# Designing a minibinder against FliN

FliN is a switch protein of the bacterial flagellar motor. The target sequence, from Xanthomonadaceae, may represent one domain of it: MVAESNPVARDYEMFGHVKVTLVAEVGKAELTIDEVLSLKADNIVTLNEPSEAIVTLLLNGKALARGELLAVGDTLGVRIVEIL

The site is an extended strand bordered by a short helix, loops and other strands. An 81-residue minibinder lies along it with a strand and a long helix.

Starting binder: SLRRAIVLAVRRVARAFVRRFRFLLRRFPGAEDAPIIVGAHITVRDKDGNVVFSASNEIPRPRDVTEESVERQLREEVEKL

All structures and effects here come from structural modelling, so they are plausible predictions that no experiment has checked.

## The long helix and the turn beyond it

Q: What do the binder changes R27V, A31R and G39N do together?

A: They are expected to reduce affinity greatly. Originally, binder R27 grazes target A53, A31 meets target L76, and G39 forms backbone hydrogen bonds with target A24 and V26. The mutant cannot be placed reliably. Crowding at position 39 or charge beside a leucine could be responsible.

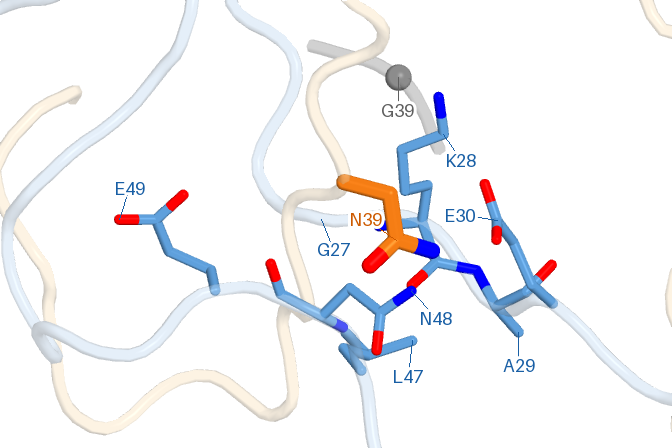
G39N, overlaid on the earlier pose, with the old side chain gray, the new one orange and target residues, including G27, A29 and L47, blue. Each close-up shows one of several predicted models, with close polar atoms joined by dashes; the discussion ignores those that don't recur across predictions.

Q: What about P29K, in the binder's second helix?

A: Affinity is expected to fall. The proline only brushes target D74, yet the mutant's placement becomes uncertain. Proline's rigidity may help shape this turn.

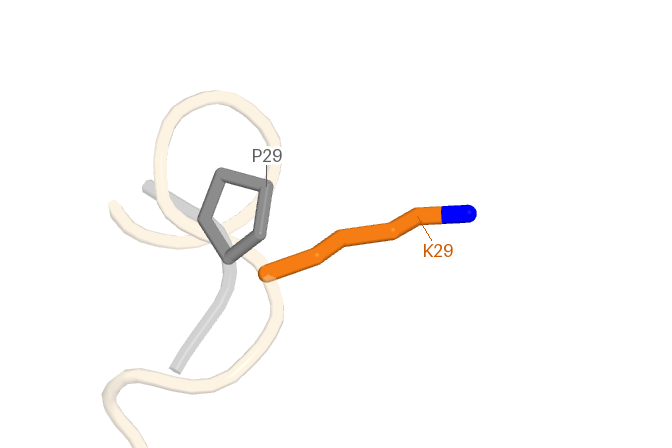
P29K, with no target residue near enough to draw.

Q: How does R12L, on the long helix, fare?

A: It is expected to enhance affinity and is carried forward. Arginine touches target A41 and V45 and hydrogen-bonds to the A41 backbone. Leucine instead rests against target L39, N43 and V45, a largely nonpolar patch that probably suits it better.

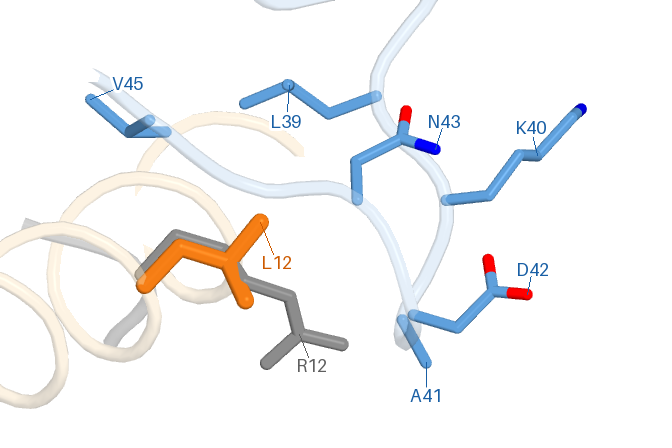
R12L among target L39, A41, N43 and V45.

## The paired strand and its flanks

Q: Does I36L make a difference?

A: Predicted affinity stays level with the best design so far, and isoleucine remains. Leucine keeps the contact with target A24 and also reaches target L76, without evident benefit.

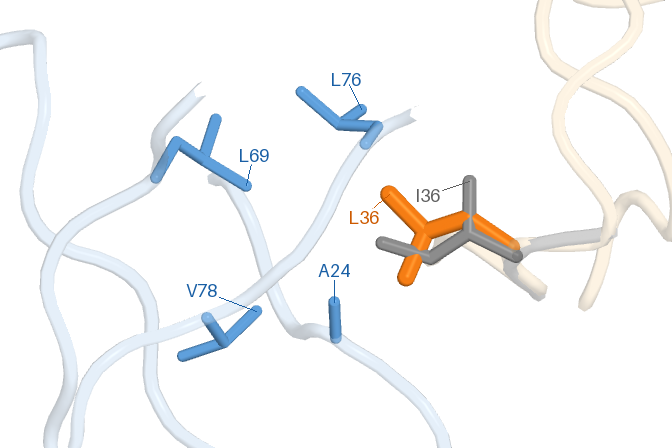
I36L beside target A24, L69, L76 and V78.

Q: What follows from L2S, F17P and R45M?

A: A large reduction in affinity is expected. Beforehand, binder L2 touches target L37, F17 touches target V26, and the R45 backbone pairs with target L31 and I33. No dependable arrangement emerges afterwards. Proline may disrupt the long helix, though its effect is not isolated.

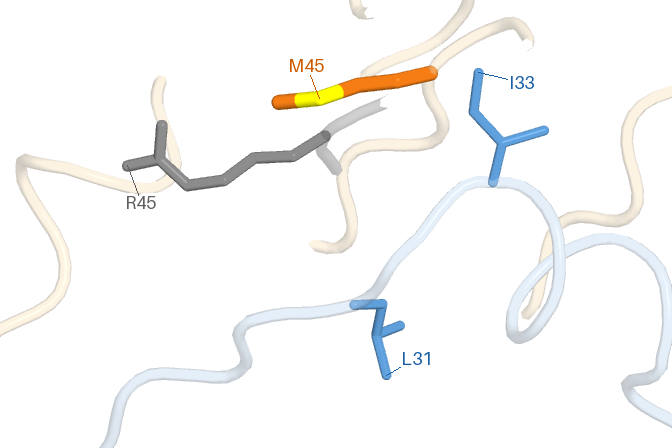
R45M, overlaid on the earlier pose, near target L31 and I33.

Q: What does V52G do on the binder's second strand?

A: It is expected to reduce affinity. Valine leans against target I33, whereas glycine makes no lasting contact, and binder D46 also loses touch with I33. Glycine may leave that nonpolar residue uncovered or loosen the strand.

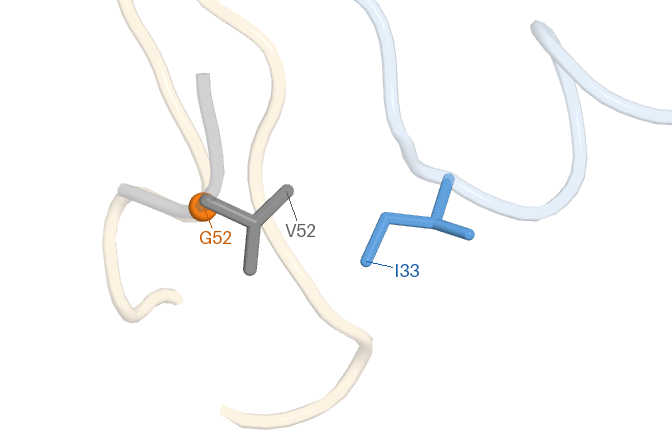
V52G beside target I33.

Q: How do V13M, I37Y and I42R fare together?

A: This mutant is expected to reduce affinity sharply. In the best design so far, V13 meets target A29, I37 touches target T21 and V23 while pairing with A24, and I42 skims target A29 and L31. With the replacements, the binding position is unresolved. Added bulk or charge could be the cause.

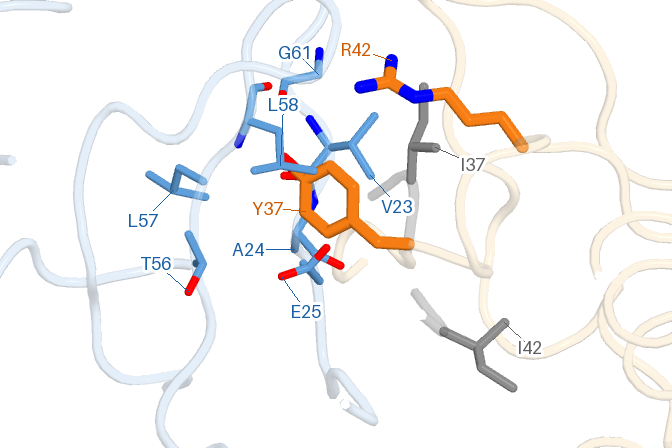
I37Y and I42R, overlaid on the earlier pose, with target residues including V23, A24, E25 and L58.

Q: And F23R, A31L and H41S?

A: Affinity is expected to stay about the same, so the set is left behind. Binder position 23 loses target E52, while position 31 keeps target L76. Serine 41 trades histidine's contact with target K28 for a hydrogen bond to E25, retaining the backbone bonds to G27 and A29. Gains and losses may cancel.

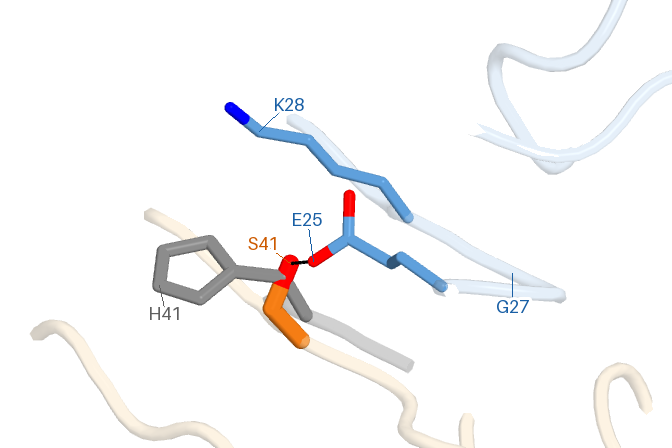
H41S with target E25, G27 and K28.

Q: What is the effect of V52A?

A: Little difference in affinity is predicted, and valine stays. Unlike glycine, alanine still reaches target I33, suggesting that a small nonpolar side chain is enough here.

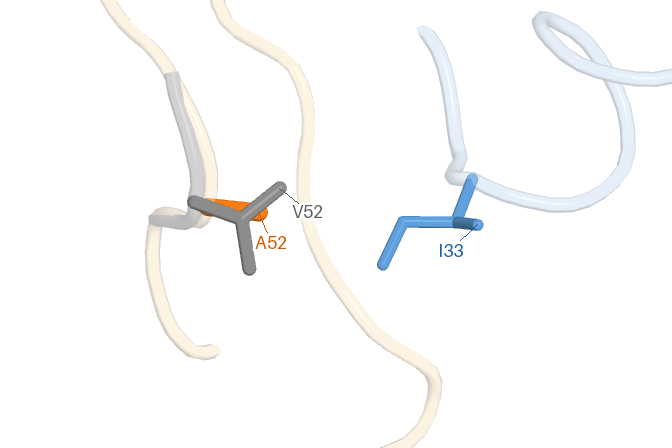
V52A next to target I33.

Q: How does R45K compare?

A: It leaves expected affinity essentially unchanged and is not kept. Lysine preserves the backbone bonds to target L31 and I33 and adds a salt bridge to target E30, while binder D46 loses target I33. Competition from water may limit what the charge pair contributes.

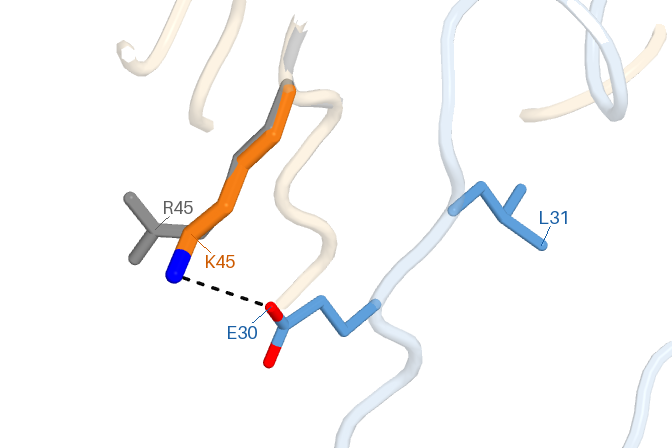
R45K with target E30 and L31.

## Side chains around the strand pair

Q: What happens with L24R, L25F and E58M?

A: Expected affinity drops steeply. Before the changes, binder L24 nestles against target E52, A53 and L69, L25 brushes target L76, and E58 meets target V23. The mutant has no trustworthy placement. Arginine may fit poorly in leucine's partly nonpolar niche, but the other changes could contribute.

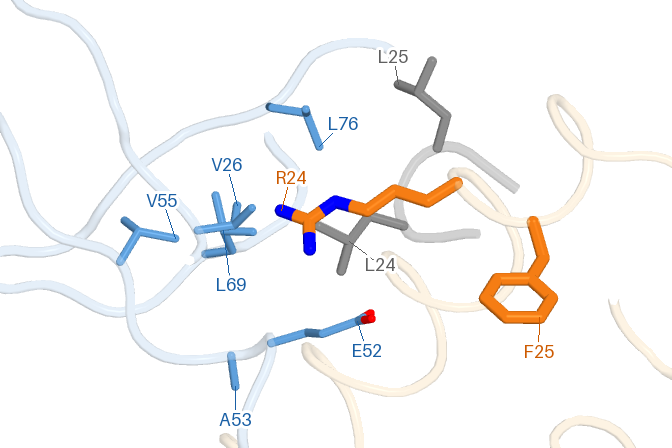
L24R and L25F with target residues including E52, A53, L69 and L76.

Q: Does L2V matter?

A: Modelled affinity hardly moves, so leucine stays. Its contact with target L37 gives way to valine's glancing touches on I33 and L37, and binder D46 loses target I33. This tip of the helix seems to contribute little.

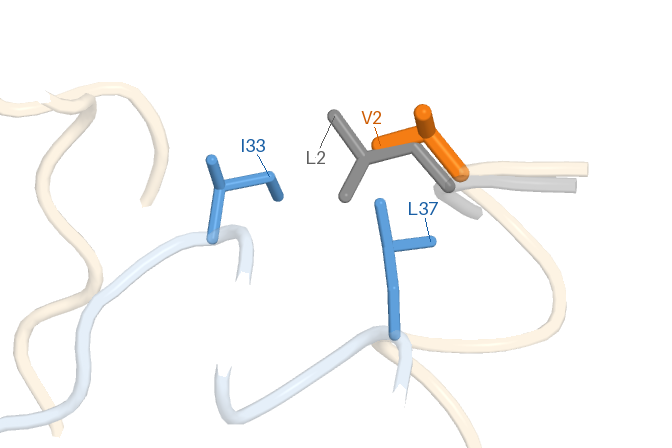
L2V near target I33 and L37.

Q: What comes of F21I, I42M and N57V?

A: Together they are expected to enhance affinity, and all are carried forward. Binder position 21 still meets target V26, M42 settles against target A29 where isoleucine only grazed it, and position 57 still lacks a lasting target contact. Elsewhere, binder R20 gains a salt bridge to target E49, and binder L24 gains target V26 as V38 loses it. Closer packing or a steadier strand may help, but no single change can be credited.

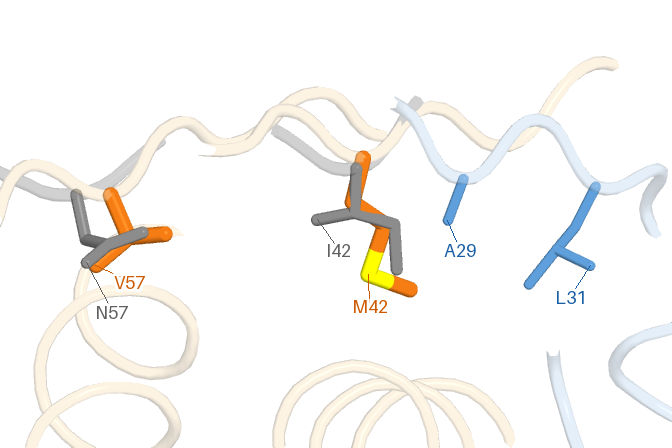
I42M and N57V with target A29 and L31.

Q: How does I36L behave in this new background?

A: Again, no real shift in affinity is expected, and isoleucine is retained. Both side chains touch target A24, consistent with their similar size and chemistry.

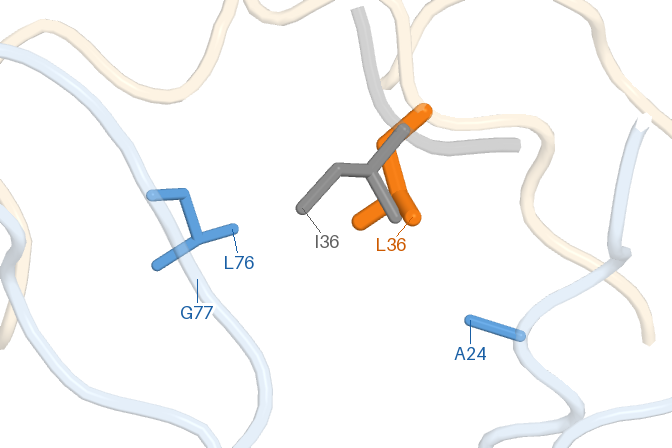
I36L with target A24, L76 and G77.

Q: What does A31L do alone?

A: It is expected to enhance affinity and joins the best design so far. The contacts do not readily explain why, since leucine touches target L76 less than alanine does. Farther away, binder V13 gains target V45, F17 shifts from target V26 toward G27 and K28, I21 loses target V26, and R20 loses its salt bridge. The earlier neutral mutant containing A31L has other changes and a different background, so context may matter.

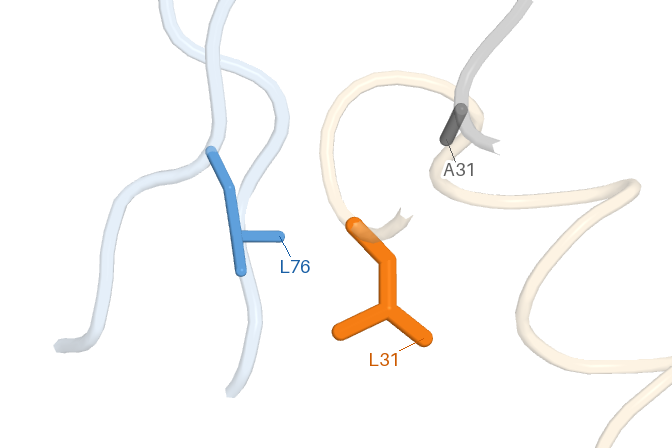
A31L beside target L76, with the old binder overlaid on the new pose.

Q: What about F17V, I36V and T43Y?

A: Enhanced affinity is expected, and the set is kept. Binder position 17 keeps target L47 but gives up G27, K28 and A29. Binder position 36 keeps target L22 and A24 but releases V23. Tyrosine 43 adds contact with target K28 while preserving the backbone pairing, and binder H41 gains a hydrogen bond to target E25. An aromatic ring against lysine's long side chain may help, though the changes are not tested separately.

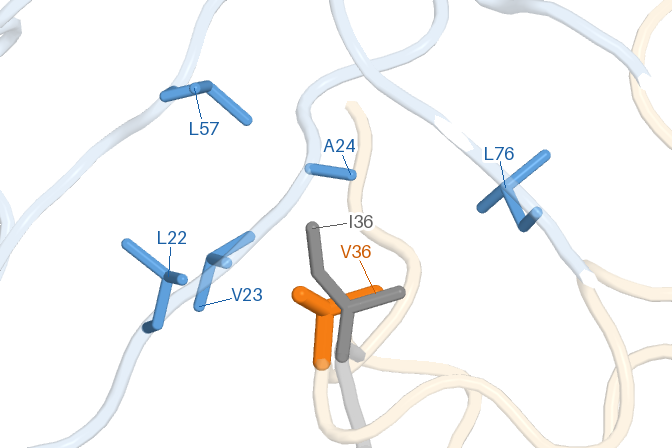
I36V among target L22, V23, A24, L57 and L76.

Q: How do A5I, V38E and V52T fare?

A: They are expected to reduce affinity substantially and are not adopted. Binder position 5 keeps target V36 and L37, while threonine 52 only skims target I33. Glutamate 38 leaves valine's partner, target V26, for target V23 and L58 and forms a backbone bond with A24. Charge in this nonpolar stretch may pull the strand out of alignment, although the other changes could share the blame.

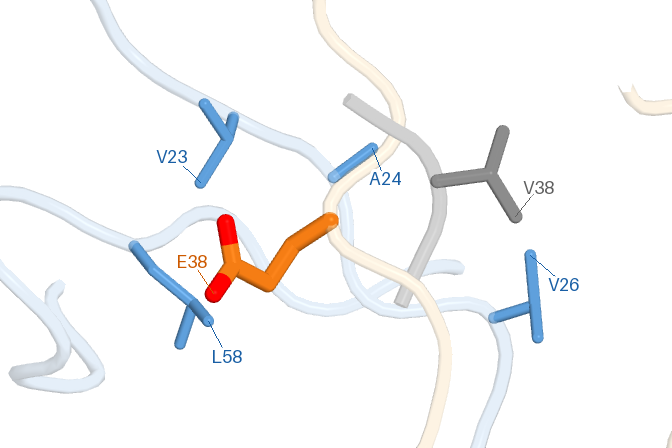
V38E with target V23, A24, V26 and L58.

## The interface as a whole

The best design overall combines R12L, F17V, F21I, A31L, I36V, I42M, T43Y and N57V. Its interface is modelled with confidence, and its expected affinity is far above that of the start.

Its sequence: SLRRAIVLAVRLVARAVVRRIRFLLRRFPGLEDAPVIVGAHMYVRDKDGNVVFSASVEIPRPRDVTEESVERQLREEVEKL

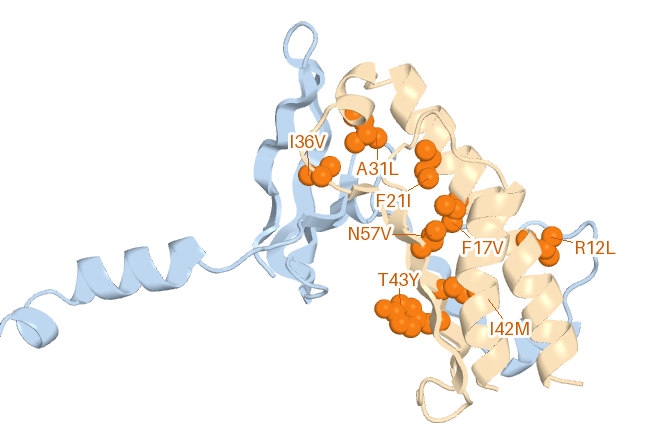
The final complex, with the target pale blue, the binder pale orange and side chains that differ from the start as orange spheres.

The predictions favor a binder strand whose backbone, at positions 37, 39, 41, 43 and 45, pairs with the target from L22 to I33. Side chains can vary at 41, 43 and 45, while every favored design keeps glycine at 39.

Around that pairing, they favor nonpolar binder side chains: leucine 12 against target L39 and V45, leucine 31 near target L76, an aliphatic residue at 36 against target A24, and valine or alanine at 52 against target I33. In the best design, binder L24 and V38 also cover target V26, F28 lies against target L69 and L76, and R20 hydrogen-bonds to the target backbone.

The predictions disfavor glycine at binder position 52 and lysine in place of P29. Less certainly, because these changes occur only in combinations, they argue against proline within the long helix and against charge at binder positions 24, 31, 38 and 42.